# Designing a minibinder for an Activator of Hsp90 ATPase homologue domain

The target is the Activator of Hsp90 ATPase homologue 1/2-like C-terminal domain-containing protein from Actinomycetes.

Target sequence: MTSGRRSWRLSRLPSRTGSRMPMAEYATSIEIDAAPEVVFDYLTTEAGMTAWMGQHARLDPHPGGEFAVDIAGYAVRGEYLSVEPPTRVVVSWGIVGTSDLPVGASTVEFRLAAIARGTRLELIHSQLPDTAVAGHRYGWEHFVPRLAAAAAGTPFGPDPWRPMTE

Starting binder sequence: MFSKGFKNKKAYYLYFKAYRLAVAAAVNPGSTRRSVLRALRRLARAAARHASSGRERRVARRSFRRLLRFYDRRRR

Structure prediction before any mutation:
């Protein structure tokens, strides 16, 4: 069974004014012992979302629909950008009250490929400013295994996660 | 367009409800194989009724087979 893989890529997006904005991309993959349809449900239902990430969710899973998850005191907010059952979910993602990652400022793509005994999930979080990289790596390292366990029917139980102190 | 492959917003939501119910049936340890098949047949009918093209109907047929296989595998 293939474990999750993480990589960091720093990309620079040229602007029309000639300045650069340093942008990062977090990417990881994991194999999940569940059909893509099952994993997809964990990304598009409020009960599914809170089984692996956050304590409260308000989700309207269609393009332009609300994506809102409360994660340990952070108000994560954005929209669904793509909802293509069972293979793809894309959301915009930002945190209320932050200057570096305002509501909707980054993008999270979940790609689900059927494999012989389940799903290969690829998660790509793009347009992260440098200041948000370490905290989001810390969070995804925690939450992605919880998604895999929940979808496979072996959830971890109550989530003690807290944001990184530095 | 509300969602690619569906006639309108209501059609999308009716399909998605059937999709969610089929997943719920397949993962529920109390489900019988007969009840899972019933939910999967409802999903196939919802795709036939509400999808605007054959593409979404083919996706629903693949999901049918995959969810049934998932259910059967967990019974071993």
């Amino acid at each position: 069974m293939t474990s999750g893989r993480r990589s960091w890529r720093l990309s620079r997006l040229p602007s029309r004014t000639g300045s650069r904005m340093p942008m990062a991309e977090y990417a990881t993959s994991i194999e999940i012992d569940a059909a893509p349809e099952v994993v997809f449900d964990y990304l598009t239902t409020e009960a599914g979302m809170t089984a692996w990430m956050g304590q409260h969710a308000r989700l309207d899973p269609h393009p332009g629909g609300e994506f809102a998850v409360d994660i340990a005191g952070y108000a994560v907010r954005g929209e669904y950008l793509s909802v293509e059952p069972p293979t793809r979910v894309v959301v915009s993602w930002g945190i209320v009250g932050t200057s570096d990652l305002p509501v909707g400022a980054s993008t999270v793509e979940f790609r689900l490929a059927a494999i012989a005994r389940g799903t290969r999930l690829e998660l790509i979080h793009s347009q992260l400013p440098d200041t948000a990289v370490a905290g989001h790596r810390y969070g995804w390292e925690h939450f992605v295994p919880r998604l895999a366990a929940a979808a496979a029917g072996t959830p971890f139980g109550p989530d003690p996660w807290r944001p990184m102190t530095e | 367009m509300f969602s690619k492959g569906f006639k309108n917003k209501k059609a999308y939501y009716l399909y998605f409800k059937a999709y969610r119910l089929a997943v719920a049936a397949a993962v529920n340890p109390g489900s019988t194989r007969r009840s899972v098949l019933r939910a999967l047949r409802r999903l196939a009918r919802a795709a036939a009724r509400h999808a605007s093209s054959g593409r979404e109907r083919r996706v629903a047929r693949r999901s049918f087979r995959r969810l049934l296989r998932f259910y059967d595998r967990r019974r071993r």

All structures and changes in binding described here come from prediction, not from measurement.

## F16V

What happens when Phe16, in the binder's first helix, shrinks to valine? The variant is far inferior by the score, and the starting design remains the parent sequence. Phe16 rests against the target's Phe40, Thr44 and Pro61, whereas the valine variant has no reliable docking position. Valine is probably too short to cover this largely nonpolar patch.

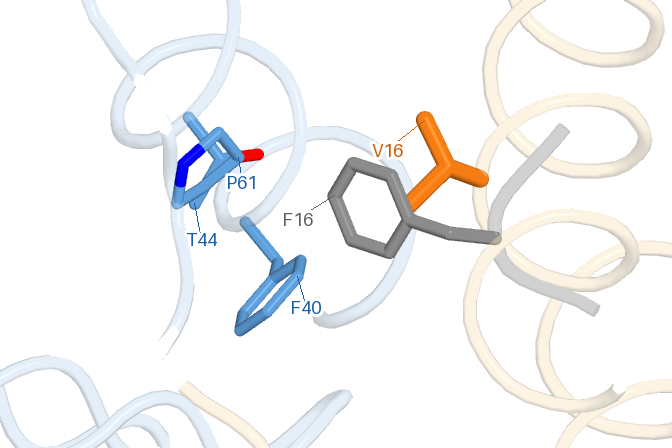
F16V is overlaid on the parent's pose, with the old side chain in gray, the new one in orange, and target residues Phe40, Thr44 and Pro61 in blue. The close-ups each come from a single predicted structure, whose polar contacts are dashed; the discussion ignores those that don't recur across predictions.

## Y13H and R73D

How do Y13H in the first helix and R73D in the third fare together? By the score, the pair is far inferior. In the parent sequence, Tyr13 hydrogen-bonds to the target's Asp60 and His62, while Arg73 lies near the target's similarly charged Arg117. Aspartate could relieve that repulsion, but histidine may fall short of tyrosine's partners. No dependable complex emerges, and neither replacement can be singled out.

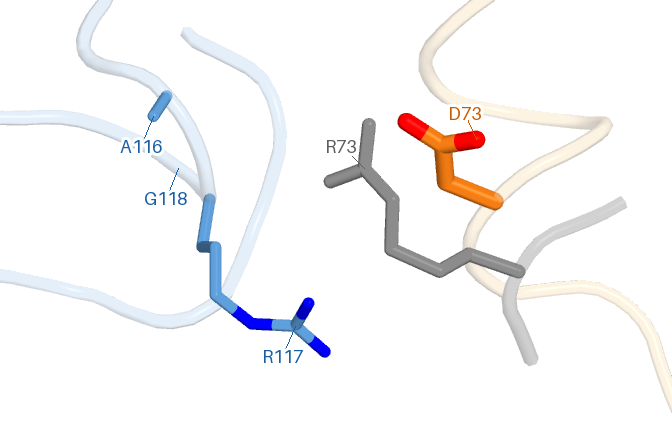
R73D is superimposed on the parent's pose beside target residues Ala116, Arg117 and Gly118.

## V27I and S63M

What comes of enlarging two side chains, with V27I in the first helix and S63M in the third? The result is far inferior by the score. Binder Val27 touches the target's Val38, and binder Ser63 hydrogen-bonds to the target's Glu37. Methionine lacks the hydroxyl for that bond, and either replacement could crowd the interface, though the variant's placement is too uncertain to tell.

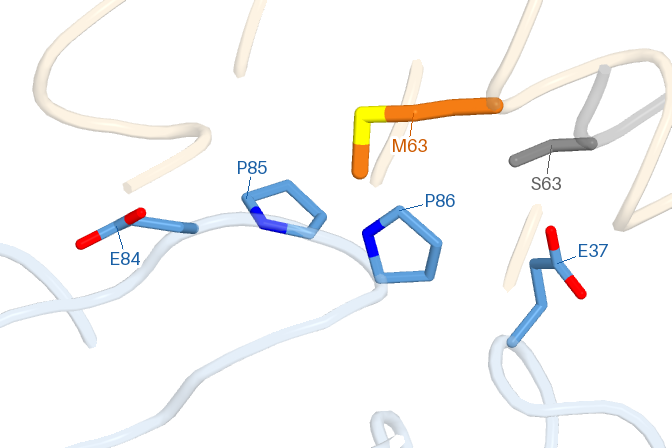
S63M is laid onto the parent's pose near target residues Glu37, Glu84, Pro85 and Pro86.

## F2L and R20Y

Does it matter if the binder takes F2L in its opening loop and R20Y in its first helix? It does: the variant is far inferior by the score and cannot be placed with confidence. Phe2 has no consistent partner on the target, while Arg20 leans on the target's Thr45. Exchanging that flexible, positive chain for a rigid ring is the likelier cause, but it is not tested alone.

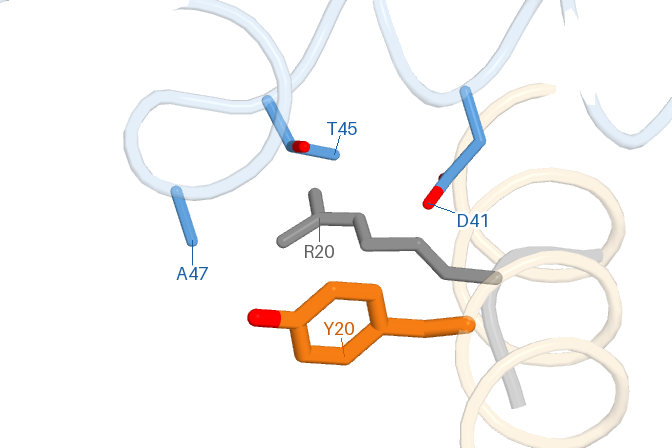
R20Y is overlaid on the parent's pose with target residues Asp41, Thr45 and Ala47.

## F16L

Can leucine stand in for the binder's Phe16? This replacement proves far inferior by the score, with no trustworthy binding arrangement. Leucine is hydrophobic and longer than valine, but it lacks the flat ring that meets the target's Phe40, Thr44 and Pro61. Nonpolar character alone seems insufficient here.

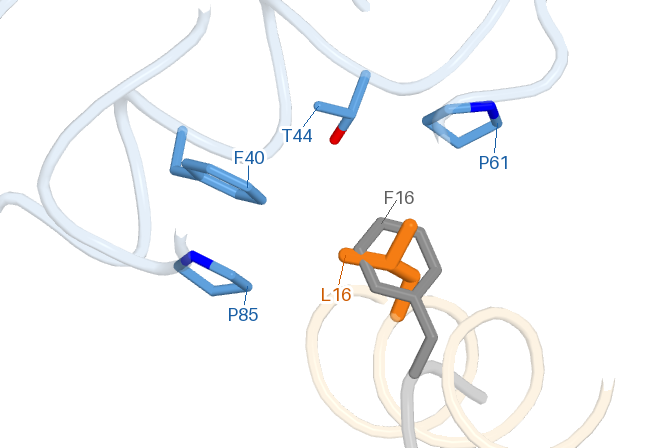
F16L is shown with target residues Phe40, Thr44, Pro61 and Pro85.

## F16I

What about isoleucine at the same position? It too is far inferior by the score, and its docking is unresolved. Isoleucine branches closer to the backbone than leucine does, yet neither substitutes for phenylalanine. This suggests that the target's patch around Phe40 and Pro61 prefers an aromatic face.

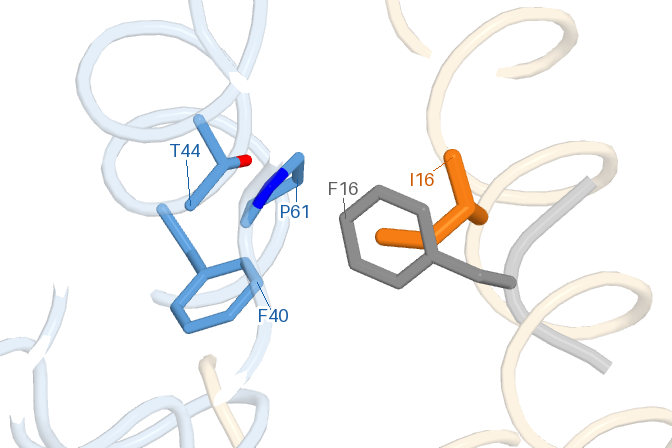
F16I is superimposed on the parent's pose against target residues Phe40, Thr44 and Pro61.

## F16M and Y19F

How does the binder respond to F16M and Y19F, one helical turn apart? The score marks this variant as far inferior. In the parent sequence, Tyr19 lies against the target's Glu37 and Pro85, next to the patch covered by Phe16. The pair removes a hydroxyl at one position and trades a ring for a flexible chain at the other. Without a reliable complex, their effects remain entangled.

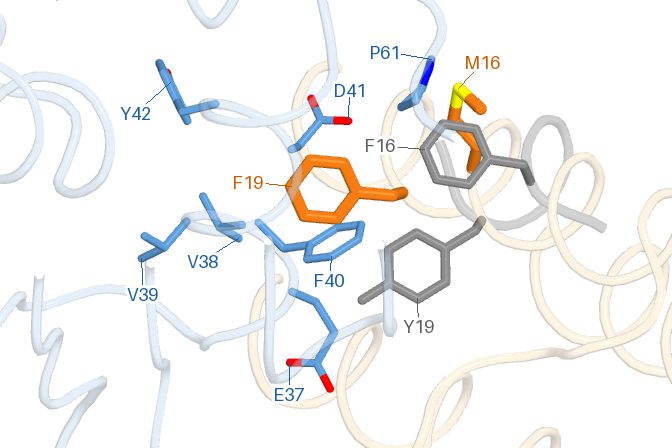
Y19F and F16M are laid onto the parent's pose with target residues Glu37 through Tyr42 and Pro61.

## Y19F

What does Y19F do by itself? It is far inferior by the score, leaving the binder without a convincing position on the target. Only a hydroxyl is removed, and in this parent Tyr19 touches the target's Glu37 and Pro85 without a hydrogen bond to either. The contacts do not explain so large a drop.

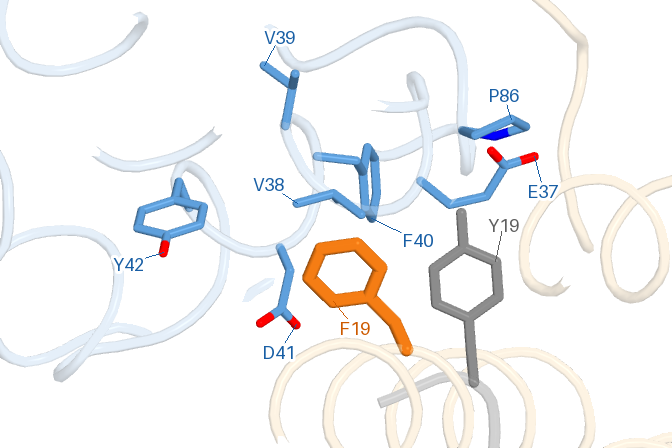
Y19F is overlaid on the parent's pose beside target residues Glu37 through Tyr42 and Pro86.

## Y12W and F16W

What if Tyr12 and Phe16 of the first helix both become tryptophan? The double replacement is far inferior by the score and gives no credible docking. Tyr12 hydrogen-bonds to the backbone of the target's Pro61, a residue that Phe16 also touches, and rests on the target's His62. Two bulky indoles may not fit so close together, although either alone could be responsible.

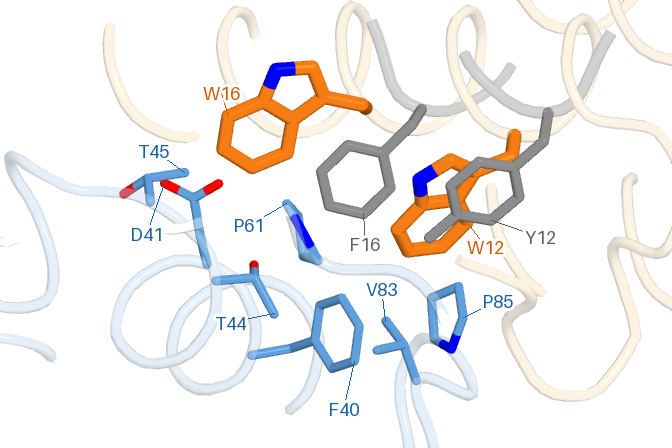
F16W and Y12W are superimposed on the parent's pose among target residues including Phe40, Thr44, Pro61, Val83 and Pro85.

## F2W and V27A

Where does a larger loop residue, F2W, lead when paired with a smaller helix residue, V27A? It leads to a variant that is far inferior by the score, with an uncertain position on the target. Phe2 has no lasting contact to lose, whereas Val27 meets the target's Val38. Alanine may leave that hydrophobic contact unfilled, but an effect of tryptophan cannot be excluded.

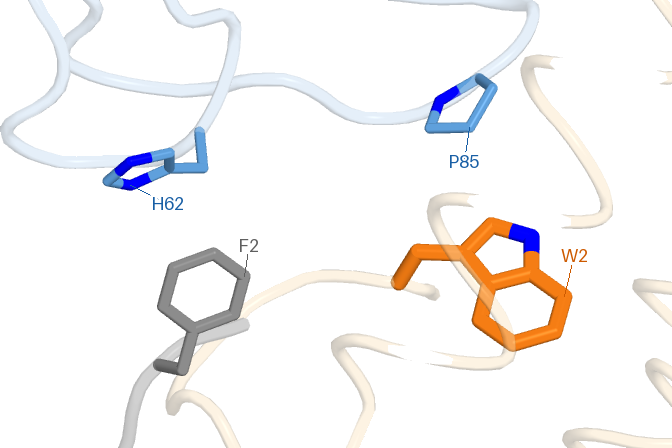
F2W is laid onto the parent's pose with target residues His62 and Pro85.

## Y13W and R73Q

How does the combination of Y13W and R73Q compare with the parent sequence? Judged by the score, it is far inferior. Glutamine removes the positive charge near the target's Arg117, while tryptophan removes the hydroxyl available to the target's Asp60 and His62. Disturbed hydrogen bonding is a plausible cost, though no dependable structure confirms it. The starting design is still the parent sequence.

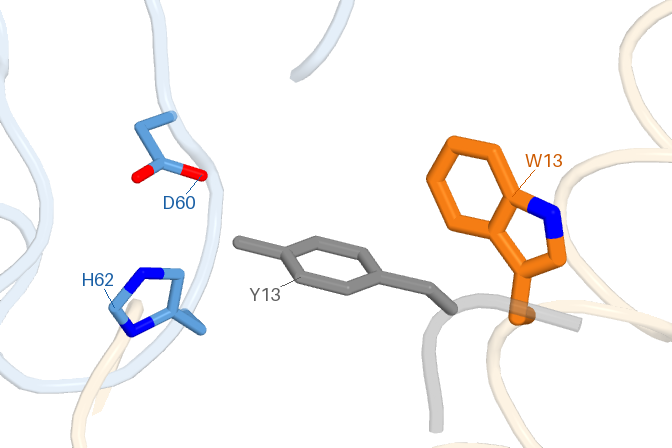
Y13W is overlaid on the parent's pose next to target residues Asp60 and His62.

## F70Y

What follows from adding a hydroxyl to Phe70 in the binder's third helix? F70Y is superior by the score and joins the parent sequence. Tyr70 keeps the ring's contacts with the target's Ala34, Ala35 and Val38. Elsewhere, binder Phe16 gains a contact with the target's Pro85, and binder Arg73 no longer sits close to the target's Arg117. The hydroxyl shows no bond to the target, so the benefit may come from a small adjustment in how the binder sits.

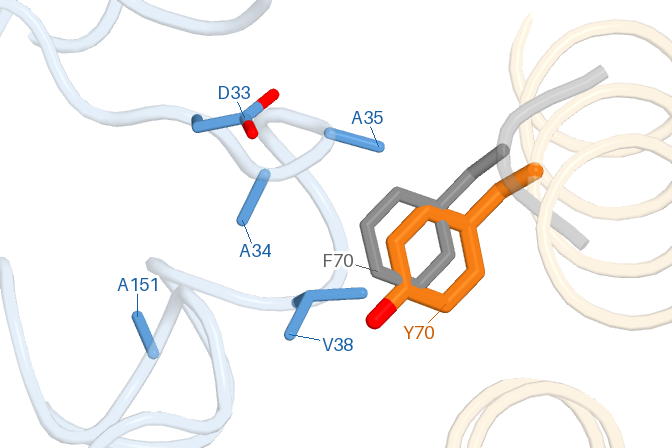
F70Y is shown with target residues Asp33, Ala34, Ala35, Val38 and Ala151.

## Y12F and Y19F

With Tyr70 in place, what is the effect of removing two hydroxyls through Y12F and Y19F? The variant is far inferior by the score and is set aside. Phe12 cannot make tyrosine's bond to the backbone of the target's Pro61, and Y19F alters a ring that now touches the target's Glu37, Phe40, Pro85 and Pro86. The complex is too uncertain to show which change matters.

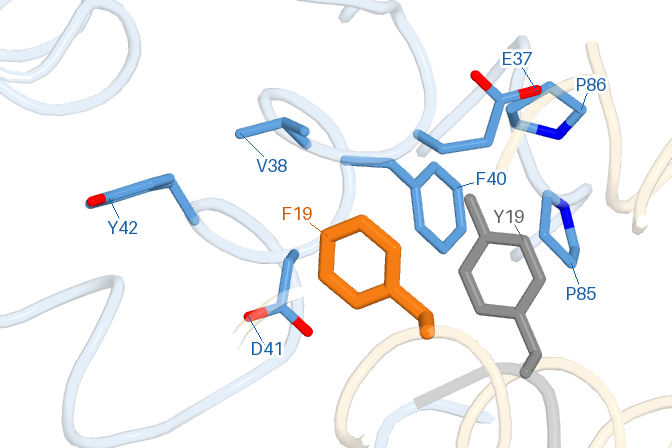
Y19F is superimposed on the parent's pose near target residues including Glu37, Phe40, Pro85 and Pro86.

## R66M

How does uncharged methionine perform in place of Arg66 in the third helix? It is inferior by the score, so arginine stays. Arg66 forms a salt bridge with the target's Glu37 and also lies along its Pro36 and Ala114. Met66 touches only Glu37 and cannot pair with its charge. Both arginine's charge and its reach probably contribute.

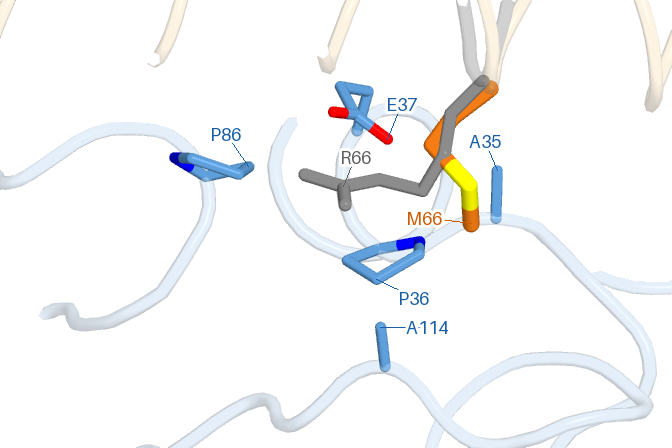
R66M is shown among target residues Ala35, Pro36, Glu37, Pro86 and Ala114.

## Y12F and F16Y

What happens when Y12F and F16Y move a hydroxyl one turn along the first helix? By the score, the variant is superior, and both replacements are carried forward. Phe12 gives up the backbone bond to the target's Pro61, but keeps His62 and gains Val83 as packing partners. Tyr16 hydrogen-bonds to the target's Thr44 and stays against Pro61 and Pro85, though it no longer packs against Phe40 or Thr44. Binder Arg20 also gains a salt bridge with the target's Asp41.

Tyrosine plausibly suits position 16 because it preserves the six-membered ring while reaching a polar partner. Neither replacement is isolated, however, so the credit belongs to the pair.

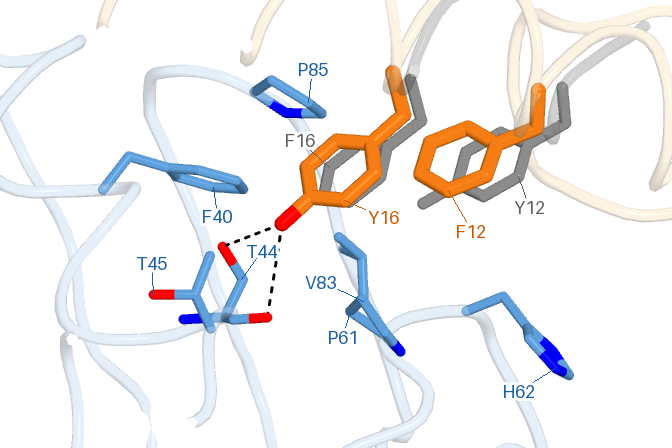
F16Y and Y12F are shown with target residues including Phe40, Thr44, Pro61, His62, Val83 and Pro85.

## Y19F and L21R

How does Y19F fare in this parent sequence, accompanied by L21R in the same helix? The combination is superior by the score and becomes the parent sequence. Phe19 retains the contacts with the target's Glu37, Phe40, Pro85 and Pro86, while losing a bond that Tyr19 now makes to the Glu37 backbone. Neither Leu21 nor Arg21 consistently touches the target. Nearby, binder Tyr15 gains packing against the target's Pro85, and binder Tyr16 against its Thr44.

Every earlier variant containing Y19F is far inferior, so context appears decisive. The changed rings at positions 12 and 16 may make the hydroxyl dispensable, or Arg21 may help indirectly.

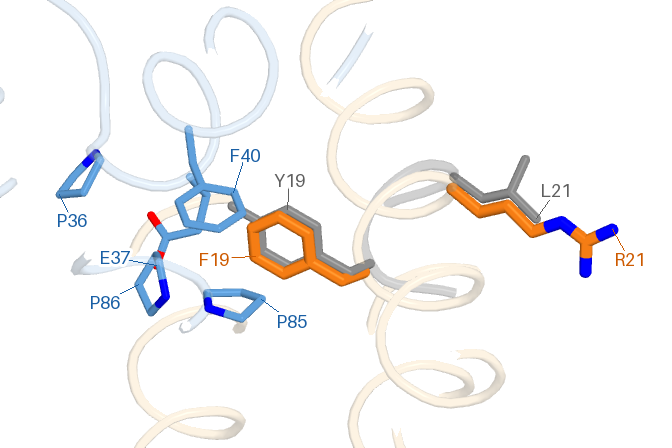
Y19F and L21R are shown with target residues Pro36, Glu37, Phe40, Pro85 and Pro86.

## R62D and R66H

What results from making the third helix less positive with R62D and R66H? This variant is far inferior by the score and is not kept. In the parent sequence, Arg62 only grazes the target's Glu37, while Arg66 forms a salt bridge with it. In the variant the binder shifts: Asp62 meets the target's Pro158, and His66 its Phe156 and Gly157. Binder Tyr16 loses its packing and backbone hydrogen bond with the target's Thr44. A poorer charge match with Glu37 may drive the move.

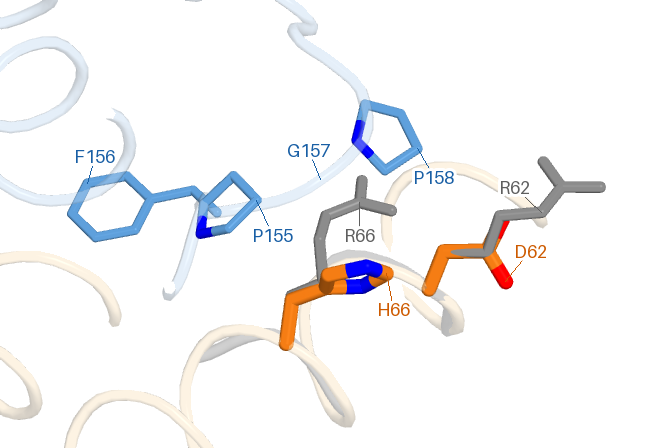
R66H and R62D are shown with the old binder laid onto the new pose, beside target residues Pro155, Phe156, Gly157 and Pro158.

## Y12F, F16Y, Y19F, L21R and F70Y together

The best design carries these five replacements. It is far superior to the starting design by the score, and its interface is predicted with confidence.

Final binder sequence: MFSKGFKNKKAFYLYYKAFRRAVAAAVNPGSTRRSVLRALRRLARAAARHASSGRERRVARRSFRRLLRYYDRRRR

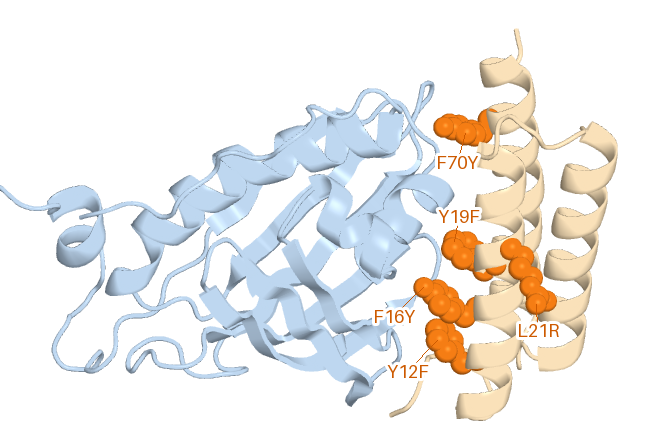
The whole final complex shows the target in pale blue and the binder in pale orange, with side chains that differ from the start as orange spheres.

## What this target wants from a binder

The predictions favor a row of aromatic rings on the binder's first helix. Phe12 covers the target's His62, Val83 and Pro85; Tyr16 meets its Pro61 and hydrogen-bonds to Thr44; and Phe19 lies against its Glu37, Phe40, Pro85 and Pro86. Further along, positively charged binder Arg20 pairs with the target's Asp41, and the compact, nonpolar Val23 and Val27 meet the target's Val38.

On the third helix, the favored design surrounds the target's Glu37 with a small hydrogen-bond donor at Ser63, a long positive side chain at Arg66 and a hydrophobic one at Leu67. Tyrosine is preferred to phenylalanine at binder position 70, over the target's Ala34, Ala35 and Val38.

The predictions argue against aliphatic residues at binder position 16 and against giving up Arg66. Variants altering Tyr13, Arg20, Val27 or Ser63, or introducing tryptophan, are also disfavored, though only as paired replacements. Phenylalanine at positions 12 and 19 is favored only in designs that also carry Tyr16, so avoid removing those hydroxyls without considering the neighboring residues.